# Nanobody variants against a DUF4406 domain-containing protein

The target is a DUF4406 domain-containing protein from *Methanobrevibacter* sp.

Target sequence: MSKLKIMLSRPMKGKTKTEIDKDTNEMANLIFDYYGEATYDIMSSIVEDHTEKSELECFSESIFFMSQADMLAMGHGWENSRGCKLEHEIAKAYNVPIIYLDDIKKELCE

Starting nanobody, numbered sequentially along the chain: QVQLVESGGGLVQVGGSLRLSCVVSGSVDNILIAGWYRQAPGKRREMVADILSDGSTNYAGSVKGRFTISRDNAKKTSYLQMNNVKPEDTGVYYCRLLDRYEYWGQGTQVTVSS

Folding the sequences together gives this model.
Amino acid sequence: MSKLKIMLSRPMKGKTKTEIDKDTNEMANLIFDYYGEATYDIMSSIVEDHTEKSELECFSESIFFMSQADMLAMGHGWENSRGCKLEHEIAKAYNVPIIYLDDIKKELCE
Amino acid sequence: QVQLVESGGGLVQVGGSLRLSCVVSGSVDNILIAGWYRQAPGKRREMVADILSDGSTNYAGSVKGRFTISRDNAKKTSYLQMNNVKPEDTGVYYCRLLDRYEYWGQGTQVTVSS
């Protein structure tokens, strides 16, 4: 059986590579806890941190990843990020399923 | 193609030590997050340790102080040093790499005997 391909969407502007790594790891761990092992693959839109790309180049890569994904996972703070909001709107427009990790986090804490 | 190959598993006595290795082969953009998970019989796979790109580490409470995760970026290898092992450390250990994609190894068995 093929695994669910879940693309991550999380705020990156103004964050260090370390902060983005922490967010990415937390998102991956939440997905692991919610869906369990062997049911998903994570897709990240993080590009190389030692080779700077323009914001638009990074966004185009995100759209490419989304085109390969079964769903989009929205990370904490996505509502305040231009990139995340655009990814969310594209996912809505193209009927890509969306999950909200803040909601999943609350669910798992219950 | 990216492949993760674990090695170093086997039989170890209670209180002993074992070092697991995970070699990444293939083309990866960089090594952002490396981790180790384990699965005991009849249990869910659980996080053991992870290491971020800046070298900061996190450990499960049950292994803190006994296990150490490390990484050699030049060799594209992560390590799990397991010291003072206990029977509850028995299980299959999986390495995980989170880069653009999440990658898992096939697992290596660790068996702690009394």

All structures and all changes in binding described here come from computation, not from measurement.

## The CDR2 flank and CDR1

The mutation N58S is predicted to be tolerated, with no clear change from the starting design. Neither asparagine nor serine at this CDR2 position keeps a lasting contact with the target, although binder Asp50 picks up a hydrogen bond to target Asn29. The starting design remains the running best.

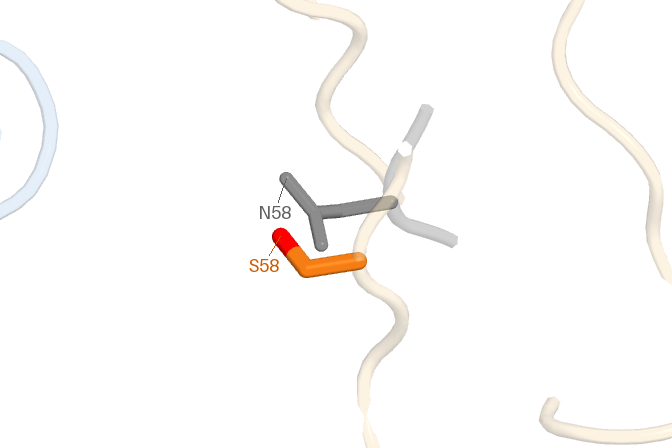
Close-up of N58S, with the old side chain gray and the new one orange; target residues, blue in these views, are too distant to appear here. The close-ups each come from a single predicted structure, whose polar contacts are dashed; the description keeps to bonds found in a majority of the models.

I33W, in CDR1, gives a large predicted gain. Isoleucine lies against Asp21 and Asn25 of a target helix, and tryptophan keeps both while reaching Ala28. Its broad ring probably covers the helix face more fully, where the small alanine leaves room. Elsewhere, binder Arg96 loses its hydrogen bonds to target Asn25 and Asn29, while binder Asp50 gains one to Asn29. This variant becomes the running best.

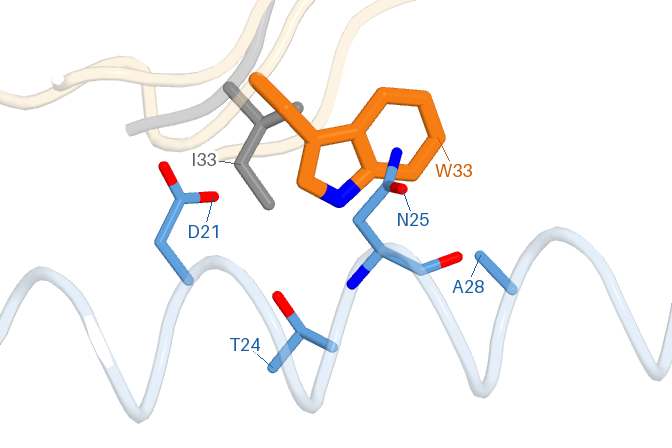
I33W with target Asp21, Thr24, Asn25 and Ala28.

## CDR3 and the target's strand

With Y101M, the modelled interaction is about as strong as before. Binder Tyr101 rests on target Met43 and Phe65; methionine retains Met43 and exchanges Phe65 for Lys5. A flexible nonpolar chain can apparently stand in for the ring here. The running best keeps tyrosine.

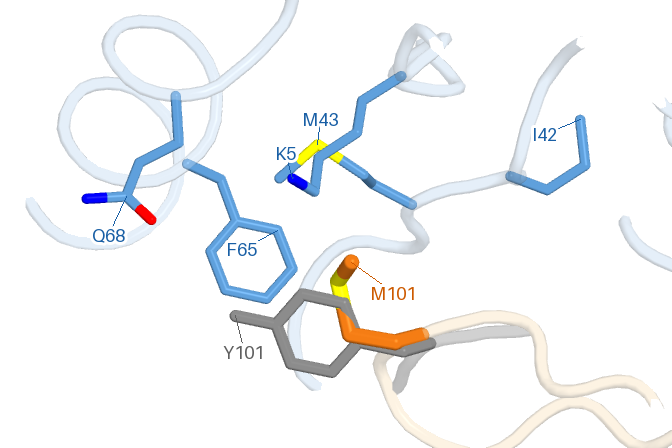
Y101M with target Lys5, Ile42, Met43, Phe65 and Gln68.

The combination of L52M, R96W and R100K is predicted to be severely damaging, and the model cannot place the variant reliably. In the running best, binder Leu52 meets target Lys22 and Asn25, Arg96 grazes the helix and strand, and Arg100 contacts target Phe65 while bonding to Ser44 backbone to backbone. A rigid tryptophan at 96 might crowd the interface, but the mutations cannot be judged separately. None is kept.

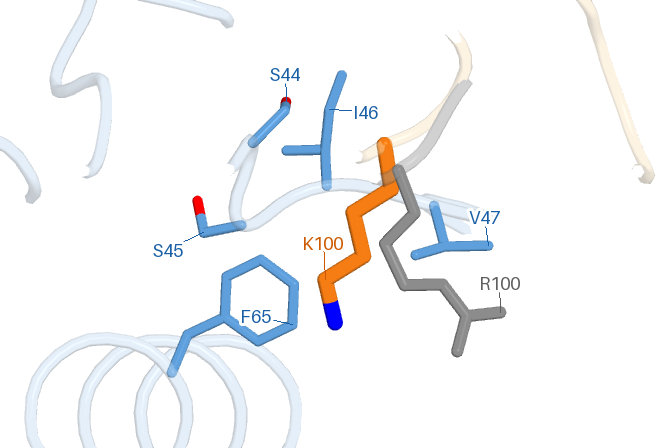
R100K, overlaid on the earlier design's pose, with target Ser44, Ser45, Ile46, Val47 and Phe65.

## CDR1 and CDR2 along the target helix

W33L produces a large predicted loss and is discarded. Binder Trp33 spans target Asp21, Asn25 and Ala28, whereas the leucine variant has no dependable binding arrangement. Hydrophobicity alone seems insufficient, since leucine lacks the reach and flat surface of the indole ring.

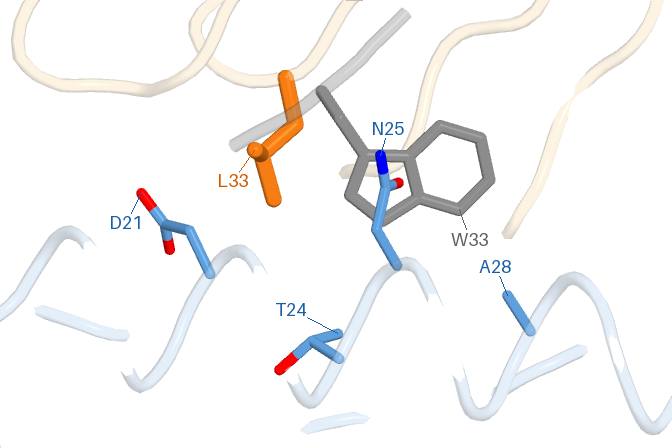
W33L with target Asp21, Thr24, Asn25 and Ala28.

For D54H, the predicted effect is strongly negative, and the position of the nanobody becomes uncertain. Binder Asp54, in CDR2, sits against target Thr18, near Lys22. Histidine adds bulk and removes a negative charge beside that lysine, and either change could be responsible. Aspartate stays.

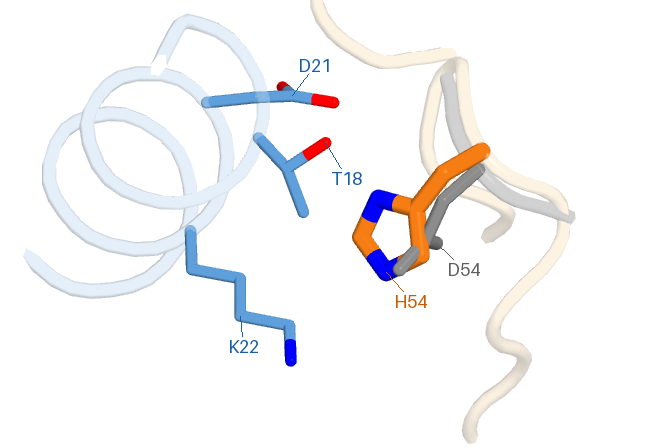
D54H, superimposed on the earlier design's pose, with target Thr18, Asp21 and Lys22.

A variant carrying L32F, D54L and L98P underperforms by a wide margin in silico, yielding no trustworthy complex. Beforehand, binder Leu32 touches target Asp21, Asp54 touches Thr18, and Leu98 brushes Thr24 and Ile42. The charge at 54 is again removed, but the larger ring at 32 or a proline constraining the CDR3 backbone could also contribute. The running best is unchanged.

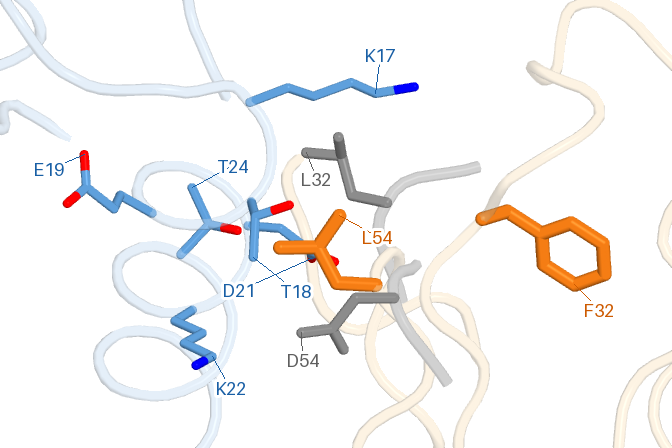
D54L and L32F, overlaid on the earlier design's pose, with target Lys17, Thr18, Glu19, Asp21, Lys22 and Thr24.

A34M is predicted to be advantageous. Neither residue at this CDR1 position engages the target consistently, but the neighbouring Trp33 now lies against target Thr24 and hydrogen-bonds to it, and binder Leu52 reaches target Asp21. The effect is presumably indirect, with methionine filling space within the nanobody and adjusting how its loops meet the helix. The running best now carries I33W and A34M.

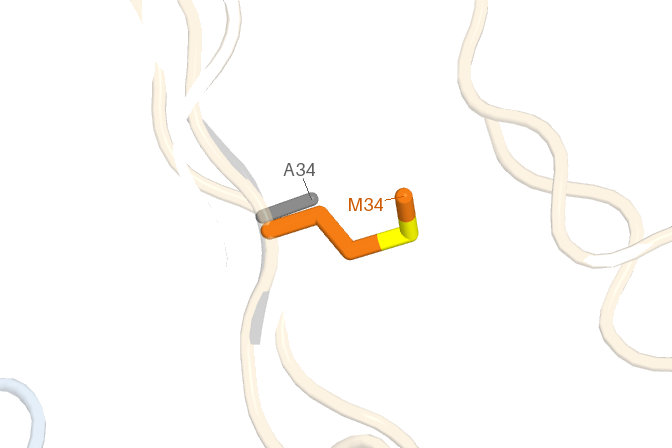
A34M, with no target residue near enough to be drawn.

D29S leaves predicted binding essentially unchanged. Binder Asp29 has no persistent partner, and serine only skims target Glu48, while binder Arg100 loses contact with target Ile46. Removing a negative charge near a glutamate brings no evident benefit, perhaps because this edge of CDR1 is exposed to solvent. The mutation is not retained.

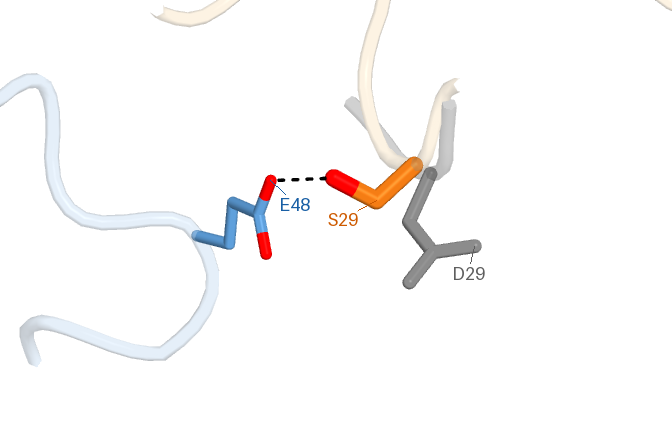
D29S with target Glu48.

Under W33I, which restores the original residue, the modelled interaction gets much weaker. Binder Trp33 covers target Thr24, Asn25 and Ala28, hydrogen-bonds to Thr24 and makes a backbone hydrogen bond to Asp21. With isoleucine, the model no longer settles on a complex. The gain from Met34 thus appears unable to make up for the missing ring, and tryptophan stays.

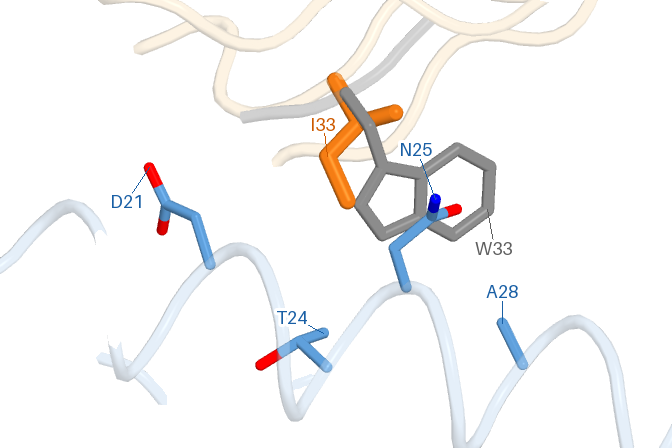
W33I with target Asp21, Thr24, Asn25 and Ala28.

N58S, now made on the design with Trp33 and Met34, again has a neutral predicted effect. Binder Asn58 only just reaches target Asn25, and the shorter serine gives up that marginal contact. The position seems peripheral in both backgrounds, and the running best keeps asparagine.

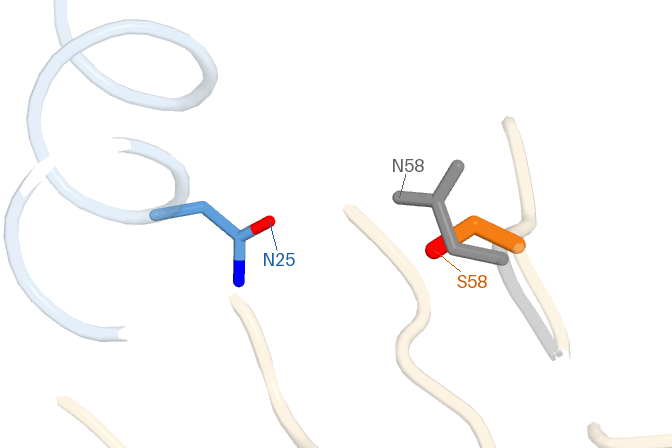
N58S with target Asn25.

## The helix face and the target's Ser44 loop

Together, D50F, R100S and Y101D cause a large predicted loss, leaving the binding arrangement unresolved. In the running best, binder Asp50 hydrogen-bonds to target Asn25 and Asn29. Binder Arg100 bonds to the Ser44 backbone, contacts Ile46 and Phe65, and forms a salt bridge with Glu61, while Tyr101 covers target Met43 and Phe65. Phenylalanine cannot replace the polar bonds at 50, and aspartate at 101 would put a charge against nonpolar surface. Either could matter, and the set is dropped.

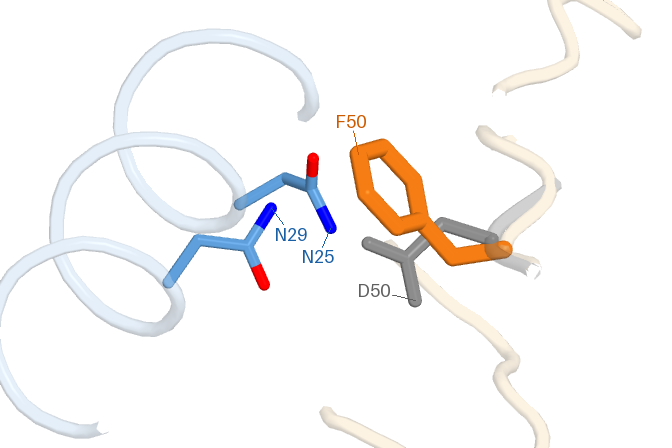
D50F, superimposed on the earlier design's pose, with target Asn25 and Asn29.

The set D50N, S53Y and R100Q is predicted to be tolerated, finishing level with the running best. Binder Asn50 only grazes the target asparagines to which aspartate bonds. Tyr53 loses serine's side-chain hydrogen bond to target Asp21, but keeps the backbone one and reaches Lys17. Gln100 gives up the salt bridge to target Glu61 and trades Ile46 for Val47, retaining Phe65 and the Ser44 backbone bond. The lost bonds may be dispensable or offset by the new contacts. The running best stands.

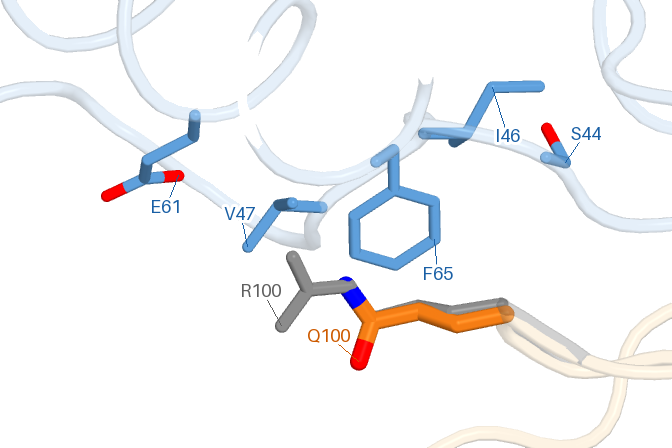
R100Q with target Ser44, Ile46, Val47, Glu61 and Phe65.

W33Q is predicted to be highly damaging. Of tryptophan's partners on the target helix, glutamine keeps only Asn25, losing Asp21, Thr24 and Ala28. CDR2 loosens too: binder Asp50 loses its bond to target Asn29, and Leu52 and the Ser53 backbone release Asp21. A new salt bridge from binder Asp54 to target Lys22 does not compensate. Hydrogen-bonding capacity without a broad ring appears inadequate, so Trp33 is retained.

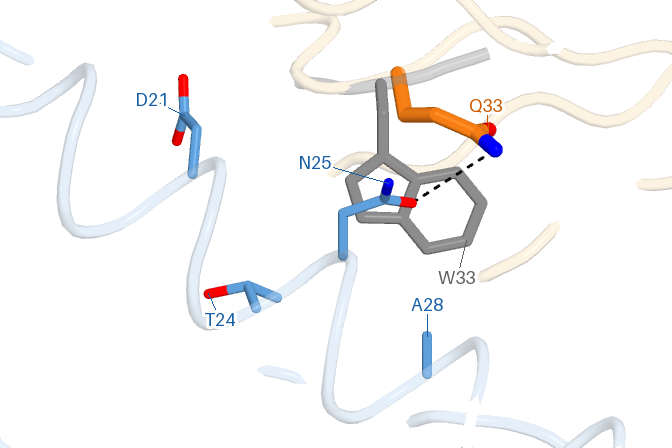
W33Q with target Asp21, Thr24, Asn25 and Ala28.

Combining S53K, R96Y and Y101S has a strongly negative predicted effect, and no credible complex emerges. The mutations replace a serine bonded to target Asp21, an arginine lightly touching the helix and strand, and a tyrosine covering target Met43 and Phe65. An aromatic ring at 96 and lost coverage at 101 both echo earlier combinations with predicted losses, though neither is isolated. The variant is set aside.

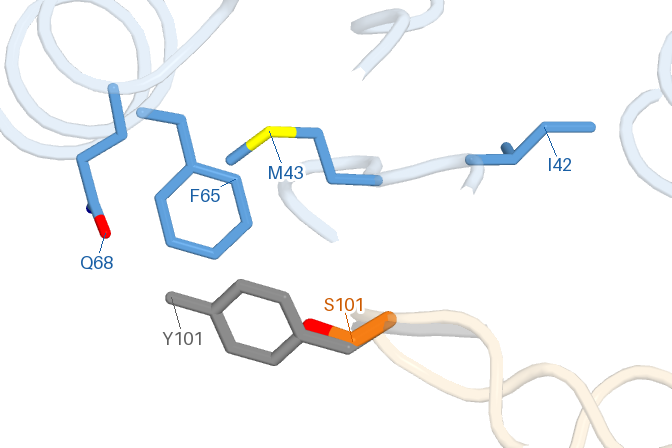
Y101S, overlaid on the earlier design's pose, with target Ile42, Met43, Phe65 and Gln68.

The variant with N30S, L52V and D99G outperforms the running best in silico. At binder position 30, a hydrogen bond to target Lys17 gives way to a backbone bond to Glu48. Val52 keeps target Asp21 and Lys22 but no longer reaches Asn25. Gly99 makes a backbone hydrogen bond to target Ser44, where aspartate has no regular partner. Glycine's flexibility may let CDR3 fit the target loop more closely, although the credit cannot be divided. Binder Trp33 and Ser53 lose their backbone bonds to target Asp21, yet all three mutations enter the running best.

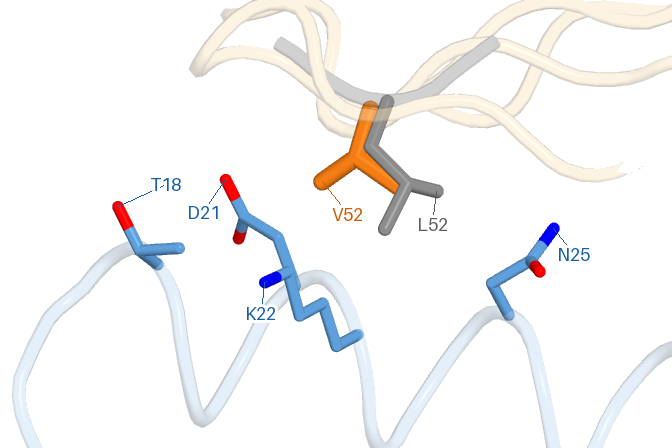
L52V with target Thr18, Asp21, Lys22 and Asn25.

R100V brings neither a predicted gain nor a predicted loss. Like arginine, valine pairs its backbone with that of target Ser44 and touches Phe65; it loses a further bond to Ser44 and adds contact with Val47. As with glutamine, this suggests that main-chain pairing and some contact with Phe65 matter more than positive charge. The running best keeps arginine.

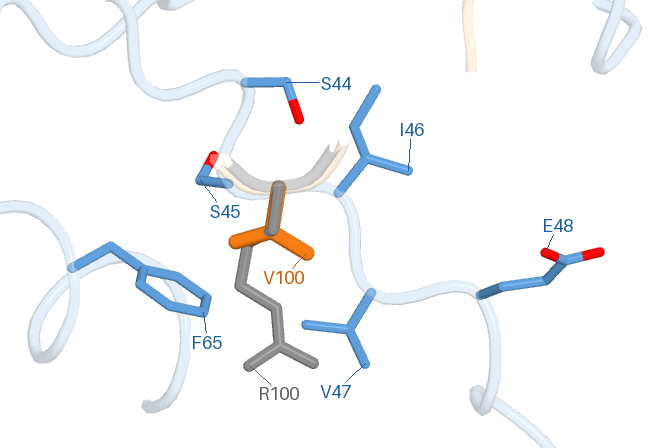
R100V with target Ser44, Ser45, Ile46, Val47, Glu48 and Phe65.

With D50Y, R100G and Y101R, the modelled interaction becomes far weaker. Binder Tyr50 touches target Asn25 but lacks aspartate's hydrogen bonds to Asn25 and Asn29. Gly100 preserves the backbone pairing with target Ser44 but loses Phe65. Arg101 gives up tyrosine's contact with target Met43 and hydrogen bond to Gln68, and brings a positive charge close to Lys5. Each change is plausibly unfavorable, but their shares are unknown, and none is carried forward.

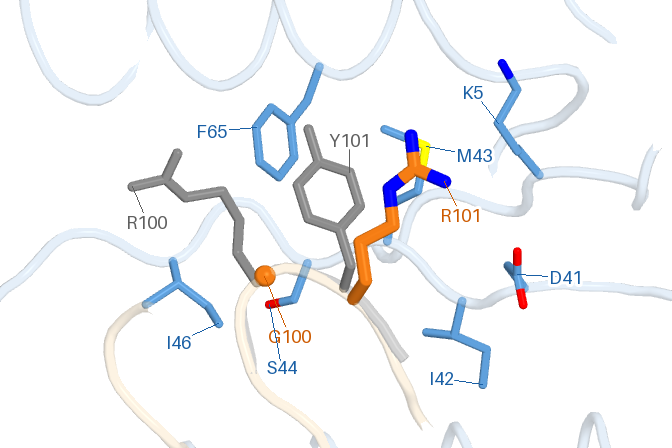
R100G and Y101R with target Lys5, Asp41, Ile42, Met43, Ser44, Ile46 and Phe65.

## The interface as a whole

The best design overall carries N30S, I33W, A34M, L52V and D99G. It far outperforms the starting nanobody in silico, and its interface is modelled with confidence.

Final sequence: QVQLVESGGGLVQVGGSLRLSCVVSGSVDSILWMGWYRQAPGKRREMVADIVSDGSTNYAGSVKGRFTISRDNAKKTSYLQMNNVKPEDTGVYYCRLLGRYEYWGQGTQVTVSS

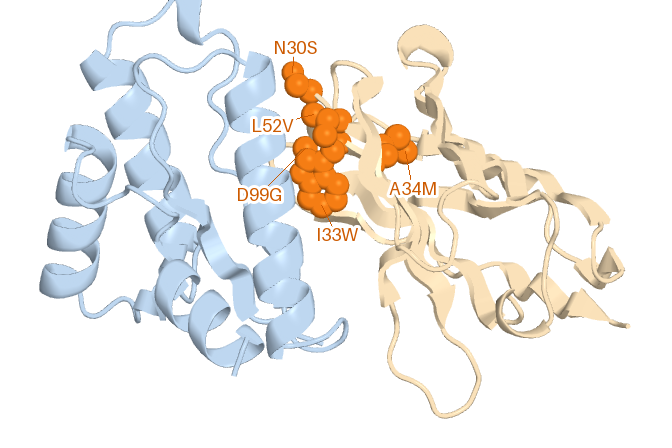
The whole final complex, with the target pale blue, the binder pale orange and the side chains that differ from the start as orange spheres.

The predictions favor, above all, tryptophan at binder position 33, lying across target Thr24, Asn25 and Ala28 and hydrogen-bonding to Thr24. Isoleucine, leucine and glutamine all do much worse there. Methionine at 34 appears to help indirectly.

Along the same helix, the favored CDR2 has Asp50 bonded to target Asn25 and Asn29, Val52 against Asp21 and Lys22, Ser53 bonded to Asp21, and Asp54 in a salt bridge with Lys22. Framework residues Tyr37, Arg45 and Trp104, which no variant alters, surround target Phe32.

In CDR3, the predictions favor backbone hydrogen bonds from Gly99 and Arg100 to target Ser44 and from Glu102 to target Ile42. Position 100 accepts varied side chains that reach target Phe65, and position 101 suits tyrosine or methionine against target Met43. Serine at 29 or 58 makes little difference.

The clearest changes to avoid are replacing Trp33 and putting histidine at 54. Aromatic residues at 50 or 96, and small or charged residues at 101, also warrant caution, although their predicted losses are seen only alongside other mutations.